# Reshaping a Minibinder for a HEPN Domain Protein

The starting design is an 80-residue minibinder that lays its first helix along a HEPN domain protein. All structures and binding effects described here are computed, and none has been measured.

Target: MSEIDDLLRKAQRKLGAAKKLLGLEEYEDAISRAYYCIFHASKAALASENSFPKTHEGTLREFGLHFVKEKKLPRELGIIFSDAKSLRETADYALRPVLGSEDAEWIVEAAERFLKSVSEYLKRPS

Starting binder: MSREEREREGEMERIIRRFRYNVARAETKEEVRELFNEAVEELMEKVGMSEEEAKELLRKESEEFGYLEPFKWVGEIARE

Computed backbone of the complex, before any changes:
């Protein structure tokens, strides 16, 4: 089983957890899990290009360079990743709650779309 | 930061997030112009900023993706 398959499996588990947390109205936790779905999916995509950045910011940058700028994946995936990263940072570091159901619903739907697009891309013959 | 300020900041962030997502999917400059004008109006009505403040905010929030054509169009439209 490849590292790519392991990363995609991990991403799927994070998405499942995010959906459960959303249903429990645990919005900040749902946001965190949805972000990690996107993060692991992006790492799976980057592994297919032999890229292994060490930081979240590096992962976002490399994903943009390899897949968005090069038109290998839909442009909106870059925006999704960037906005999901910002949303997770707000959830982790805000001194007071500023996030609610609308934010959690957005990132869970975005994560599902992101994972589907990356998975379909990685299954394509080259 | 007061509750009212936090609520306005959250609304501003959601408007920007929606704007950037829709621009990324736009196929024509005219589509981006419509999205830009709608987002300016939302920022003015729901966040209370001036027209010029809203335009500058959308321009700044588009810079990250300035190498993509729809976001280049945002820059052009913001200067009109």
């Amino acid at each position: 089983m490849s590292e790519i398959d392991d990363l995609l499996r991990k991403a799927q588990r994070k998405l499942g957890a995010a959906k459960k947390l959303l249903g429990l109205e645990e919005y900040e936790d749902a946001i965190s899990r949805a972000y990690y779905c996107i993060f692991h999916a992006s790492k799976a995509a980057l592994a297919s290009e032999n890229s292994f950045p060490k930081t979240h910011e590096g992962t976002l940058r490399e994903f943009g360079l390899h897949f968005v700028k090069e038109k290998k994946l839909p442009r909106e995936l870059g925006i999704i990743f960037s906005d999901a990263k910002s949303l997770r940072e707000t959830a982790d570091y805000a001194l007071r709650p500023v996030l609610g159901s609308e934010d959690a619903e957005w990132i869970v739907e975005a994560a599902e779309r992101f994972l589907k697009s990356v998975s379909e891309y990685l299954k394509r013959p080259s | 930061m007061s509750r009212e300020e936090r609520e306005r900041e959250g609304e501003m962030e959601r408007i920007i997030r929606r704007f950037r997502y829709n621009v990324a999917r736009a196929e024509t400059k005219e589509e981006v112009r419509e999205l830009f004008n709608e987002a300016v109006e939302e920022l003015m009505e729901k966040v209370g900023m001036s027209e010029e403040e809203a335009k500058e905010l959308l321009r700044k929030e588009s810079e990250e993706f300035g190498y993509l054509e729809p976001f280049k169009w945002v820059g052009e439209i913001a200067r009109e």

Along that helix, binder R14, R17, R18 and R20 form salt bridges with an acidic patch made of target D83, E102 and D103. At one end, binder R6 meets the target loop carrying R96 and V98. At the other, binder Y21 and A24 lie against the target helix around R75 and I79. Binder F65 and L68, from a loop, and F71, from the fourth helix, gather in the same region.

Each design is made from the best so far, the incumbent, and compared with it.

## L68->D/I77->V

What happens when a loop leucine becomes an acid and the fourth helix is trimmed? L68->D/I77->V scores far below the starting design. Binder D68 gains a salt bridge to target R75 but gives up leucine's contact with target V68, and binder A24, A26 and Y67 lose contacts too. The charge pair seems a poor trade for nonpolar packing, although position 77, away from the interface, may contribute.

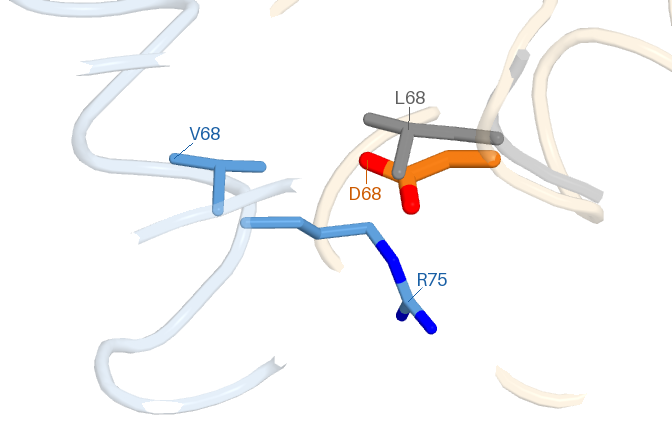
Binder swap L68->D beside target V68 and R75, with the old side chain gray, the new one orange and target residues blue. Dashes in these pictures mark polar contacts in a single prediction; the description keeps to bonds found in a majority of the models.

## E13->M

How does methionine compare with glutamate midway along the first helix? E13->M is predicted to boost binding and becomes the incumbent. Where glutamate only grazes target T90, methionine settles against target L87, T90 and L99, while binder E9 picks up target V98. A flexible, uncharged chain probably suits this largely nonpolar patch better than an acid that favors water.

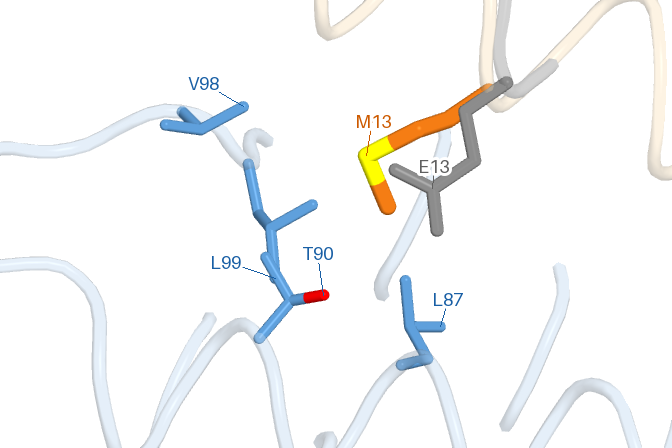
Binder swap E13->M with target L87, T90, V98 and L99.

## R20->K

Can one positive side chain stand in for another? R20->K comes out behind in the prediction. Lysine keeps the salt bridge to target D83 but drops the hydrogen bond to target S82. Arginine's broad, branched tip appears better able to serve both neighbors at once.

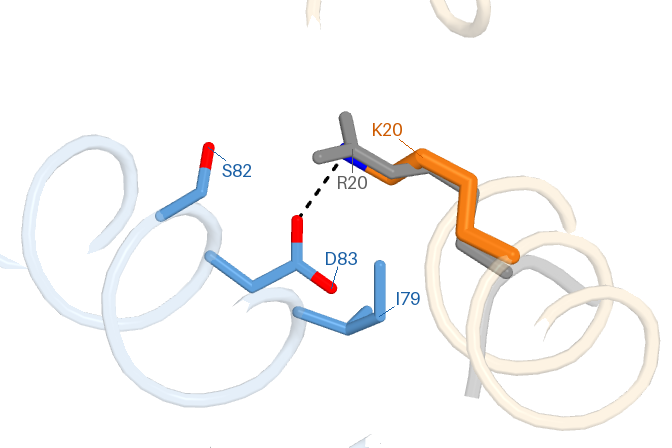
Binder swap R20->K with target I79, S82 and D83.

## G10->F/L68->V

What of adding a ring to the first helix while shortening the loop leucine? Predicted affinity is far lower with G10->F/L68->V. Binder F10 reaches target T90, V98 and L99, but binder R6 and E9 lose their hold on V98. The new valine retains target R75 and no longer reaches target V68. Crowding by the ring, lost reach in the loop, or both could be responsible.

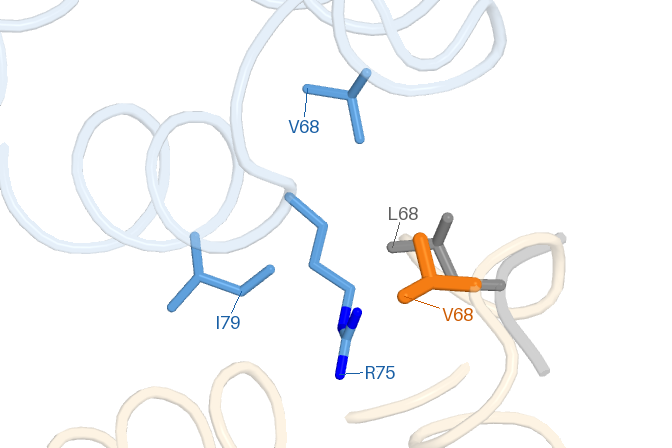
Binder swap L68->V with target V68, R75 and I79.

## R17->W/F71->L

Suppose an arginine turns aromatic while a phenylalanine loses its ring: what follows? R17->W/F71->L falls far behind in the prediction. Tryptophan rests on target D83 and L87, sacrificing arginine's salt bridge to target D103 and its contact with target W106. Binder R14 loses target E102, and leucine at 71 lets go of target I79. Either swap could account for the drop.

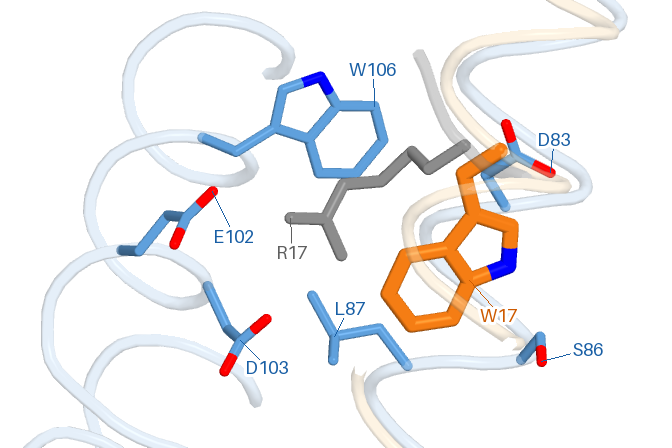
Binder swap R17->W with target D83, S86, L87, E102, D103 and W106.

## V47->A

Does a smaller side chain in the second helix matter? V47->A scores about level with the incumbent and is not kept. Neither residue makes lasting contact with the target, and the binder apparently tolerates the trim.

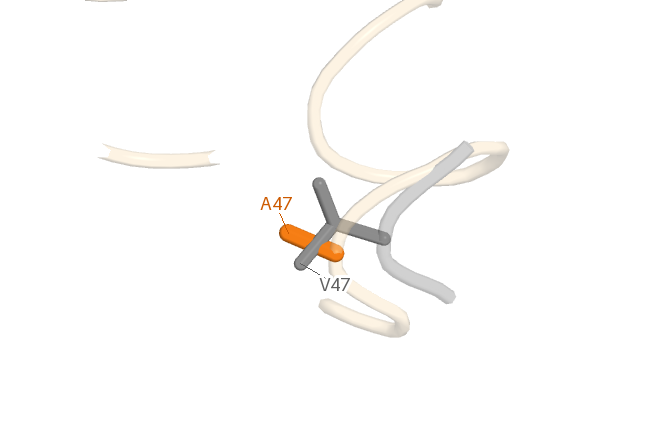
Binder swap V47->A, with no target residue close enough to draw.

## F65->L

Is leucine interchangeable with the loop's phenylalanine? F65->L is predicted to diminish binding sharply. Leucine still meets target I79 and S82 but leaves target G78. Glycine has no side chain, so it offers an open patch of helix that a broad ring plausibly covers better. New contacts appear elsewhere, but binder R20 loses its hydrogen bond and binder Y21 comes off target E76 and I80.

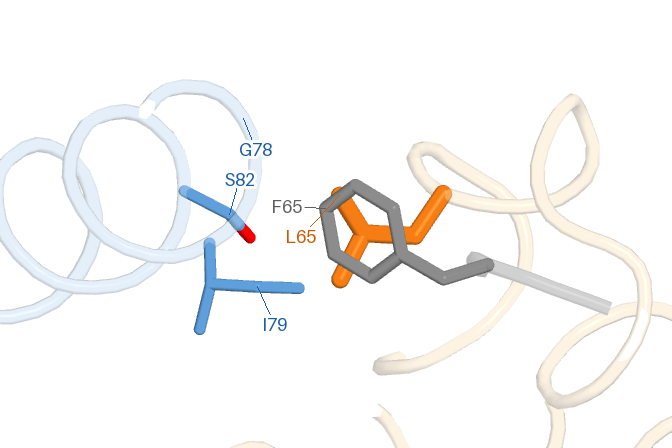
Binder swap F65->L with target G78, I79 and S82.

## R6->Y/E64->Q

What comes of removing a positive and a negative charge together? R6->Y/E64->Q scores below the incumbent. Tyrosine removes a like charge near target R96 and lies along target R96, P97 and V98, but lacks arginine's hydrogen bond to the P97 backbone. Glutamine only brushes target S82, to which glutamate donates no hydrogen but is hydrogen-bonded as an acceptor, and binder R20 loses its bond there too. These losses may outweigh any relief from repulsion.

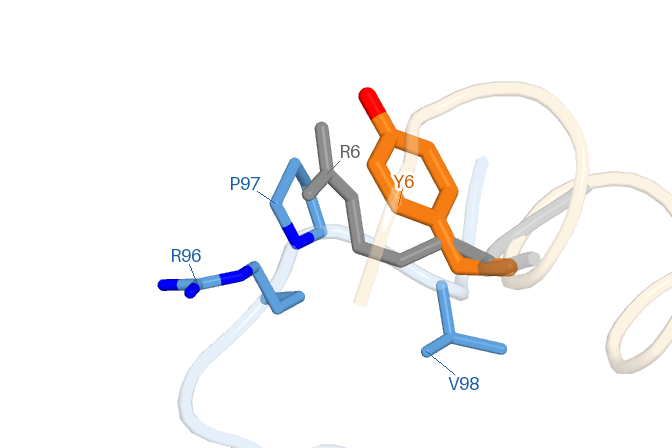
Binder swap R6->Y with target R96, P97 and V98.

## M13->F/F65->L

How does the binder fare with a ring added at 13 and removed at 65? M13->F/F65->L has much lower predicted affinity. Binder F13 touches target S86 and L87 but gives up T90 and L99, while salt bridges from binder R14 to target E102 and binder R17 to target D103 disappear. Binder L65 again misses target G78. Since that swap is costly alone, the effect of F13 remains uncertain.

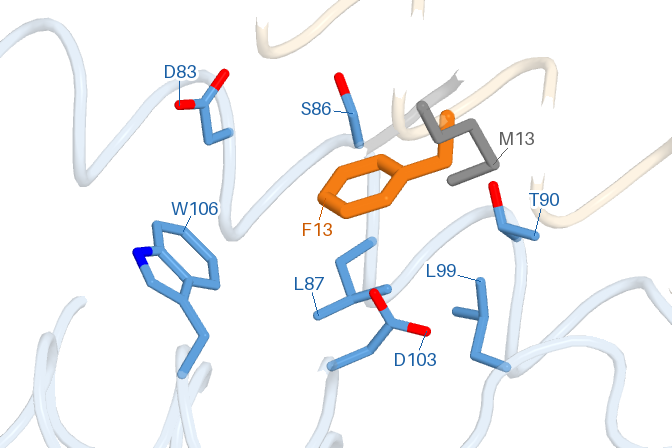
Binder swap M13->F with target D83, S86, L87, T90, L99, D103 and W106.

## R17->W/Y67->A

What if tryptophan at 17 is paired with a small loop residue? R17->W/Y67->A lands far below the incumbent in the prediction. Tryptophan again trades target D103 and W106 for L87, and alanine loses tyrosine's contact with target K69. The missing salt bridge is a recurring suspect, though this design does not isolate it.

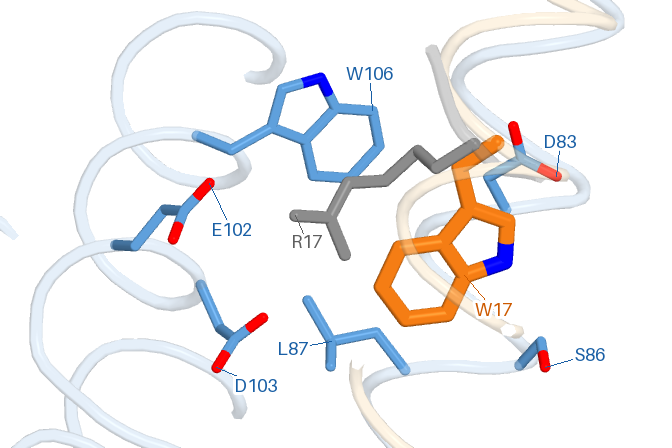
Binder swap R17->W near target D83, S86, L87, E102, D103 and W106.

## R17->L/F71->D

And leucine at 17, with an acid at 71? R17->L/F71->D is predicted to diminish binding greatly. Like tryptophan, leucine meets target D83 and L87 and cannot pair with target D103. Aspartate makes no stable contact where phenylalanine leans on target I79. The design probably suffers from losing both charge pairing and nonpolar cover.

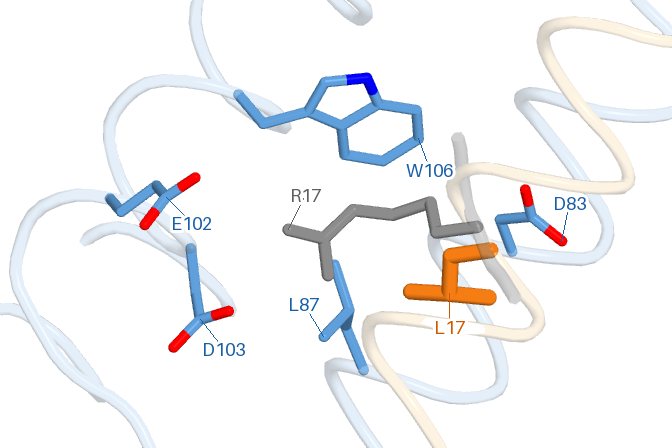
Binder swap R17->L with target D83, L87, E102, D103 and W106.

## E9->L/G10->A

What do leucine and alanine do early in the first helix? E9->L/G10->A comes out ahead in the prediction, and both swaps join M13 in the incumbent. Local contacts change little: position 9 still rests on target V98, and position 10 only skims it. Elsewhere, contacts are both gained and lost, so they offer no clear explanation. Leucine may suit the nonpolar valine better, and alanine may steady the helix.

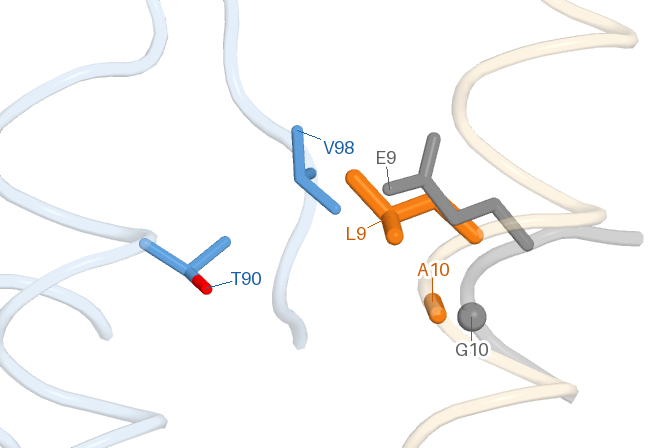
Binder swaps E9->L/G10->A with target T90 and V98.

## L9->E/F65->Y

What if glutamate returns to 9 while the loop ring gains a hydroxyl? Predicted affinity is lower for L9->E/F65->Y. Tyrosine adds a hydrogen bond to target S82 but, like leucine before it, leaves target G78. Binder E9 makes no lasting contact, and binder R6 also slips off target V98. The new bond apparently fails to repay the lost packing.

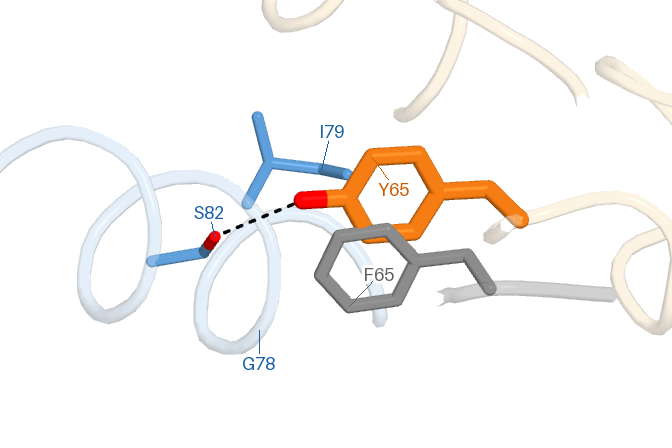
Binder swap F65->Y with target G78, I79 and S82.

## R14->D

How does reversing the charge at 14 play out? R14->D scores far below the incumbent. Arginine forms salt bridges with target E102 and D103, whereas aspartate holds neither. This swap comes alone, making it good evidence that the acidic patch favors a long, positive partner over a short, negative one.

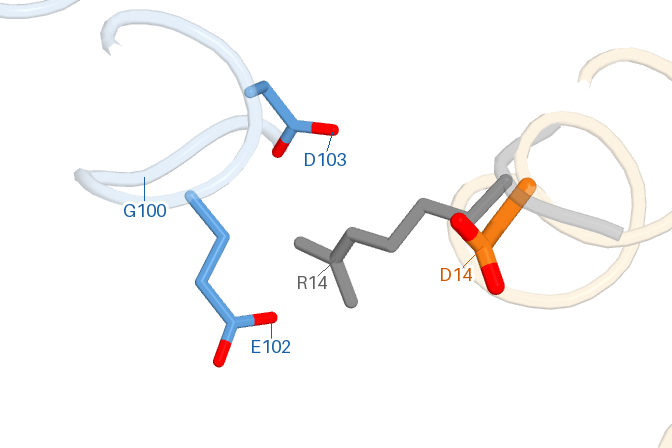
Binder swap R14->D with target G100, E102 and D103.

## P70->Q

Does replacing the fourth helix's proline make a difference? P70->Q leaves predicted binding essentially unchanged, and the incumbent stays. Glutamine lies against target R75, which proline only grazes in the incumbent, so added contact need not bring a predicted gain.

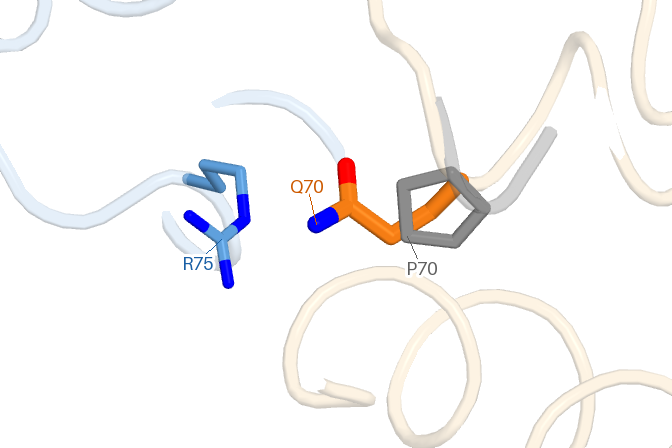
Binder swap P70->Q with target R75.

## A10->G/M13->H

What about histidine at 13, with glycine restored at 10? A10->G/M13->H comes out far behind in the prediction. Histidine hydrogen-bonds to target T90 but abandons methionine's contacts with target S86 and L87. Position 10 stays at the fringe of target V98. As with glutamate, a polar group at 13 seems ill suited, though glycine may also loosen the helix.

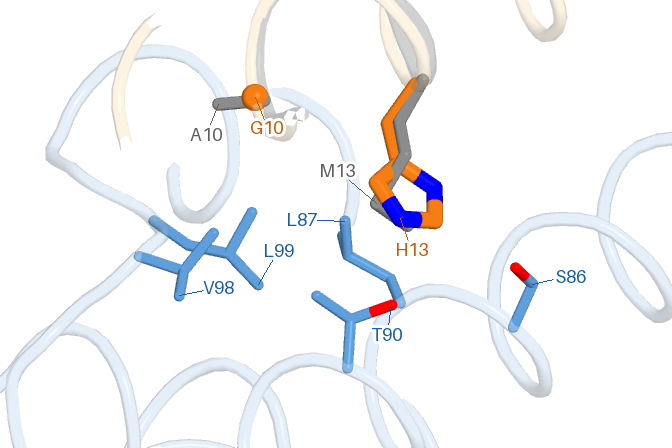
Binder swaps A10->G/M13->H with target S86, L87, T90, V98 and L99.

## L9->M/A24->K

How are longer side chains received near both ends of the first helix? L9->M/A24->K scores far below the incumbent, and its placement on the target is too uncertain for contacts to be read. In the incumbent, binder L9 touches target V98, and binder A24 sits against target R75 and I79. Lysine might crowd that spot or repel R75, but this is conjecture.

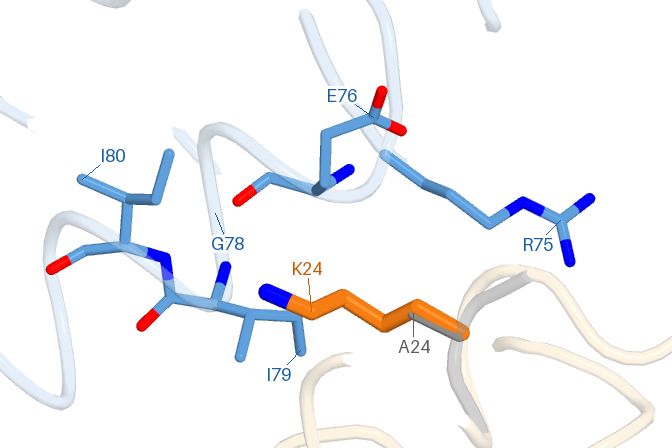
Binder swap A24->K, laid onto the earlier design's pose, with target R75, E76, G78, I79 and I80.

## Y21->F/A24->V

What happens when 21 sheds its hydroxyl and 24 grows a branch? Y21->F/A24->V is predicted to boost binding and takes over as the incumbent. Phenylalanine keeps the contact with target E76. Valine, like alanine, touches target R75 and I79 and preserves the backbone hydrogen bond to R75, while binder R20 now reaches I79 as well. A snugger nonpolar fit is plausible, but the contacts change little and neither swap can take sole credit.

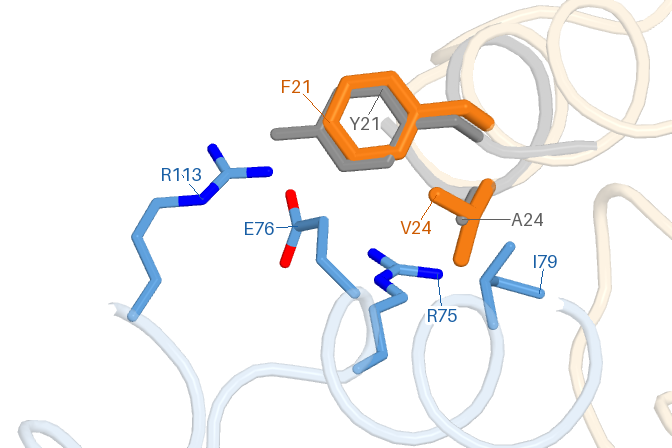
Binder swaps Y21->F/A24->V with target R75, E76, I79 and R113.

## I16->G/L57->A

What is the effect of shrinking two side chains away from the interface? I16->G/L57->A has lower predicted affinity. Neither position holds the target before or after, yet binder R20 loses its contact with target I79 and its hydrogen bond to target S82. The swaps may weaken the internal support that positions the first helix.

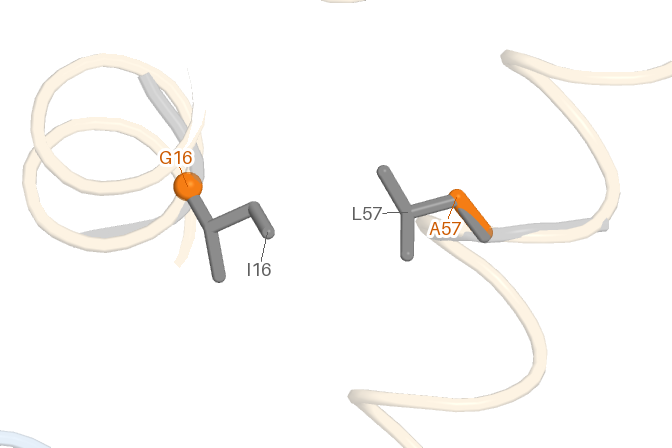
Binder swaps I16->G/L57->A, with no target residue close enough to draw.

## The resulting binder

The best design overall carries E9->L/G10->A/E13->M/Y21->F/A24->V. It scores far above the starting design, and its interface is predicted with confidence.

Final binder: MSREERERLAEMMRIIRRFRFNVVRAETKEEVRELFNEAVEELMEKVGMSEEEAKELLRKESEEFGYLEPFKWVGEIARE

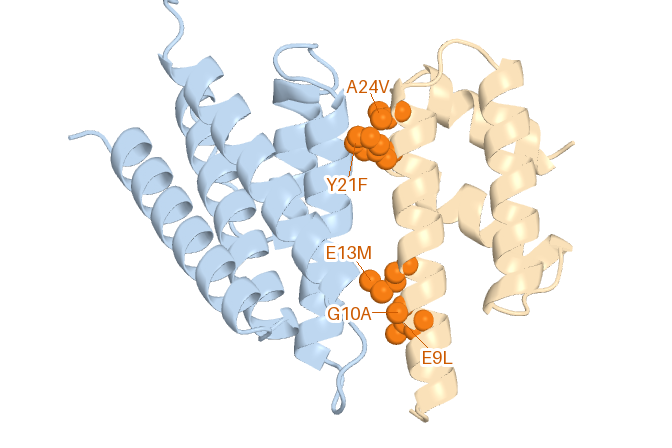
The whole final complex, with the target pale blue, the binder pale orange and side chains that differ from the start as orange spheres.

## What this target wants

The predictions favor arginines at binder positions 14, 17 and 20, facing target D83, E102 and D103. Single swaps support R14 and R20, where even lysine falls short, while the case for R17 rests on paired swaps.

Around those charges, they favor nonpolar side chains of the right shape. The clearest are binder M13 against target L87 and T90, and binder F65 over target G78 and I79. Paired swaps also point to binder L9 and A10 near target V98, binder F21 and V24 along the target helix from R75 to I79, binder L68 reaching target V68, and binder F71 on target I79.

The predictions argue against an acid at binder position 14, polar residues at 13 and leucine at 65. More tentatively, they disfavor acids at 68 and 71, a large ring at 10, lysine at 24, and stripping side chains that may support the binder's fold. Above all, they caution against giving up existing packing to gain a new hydrogen bond or salt bridge.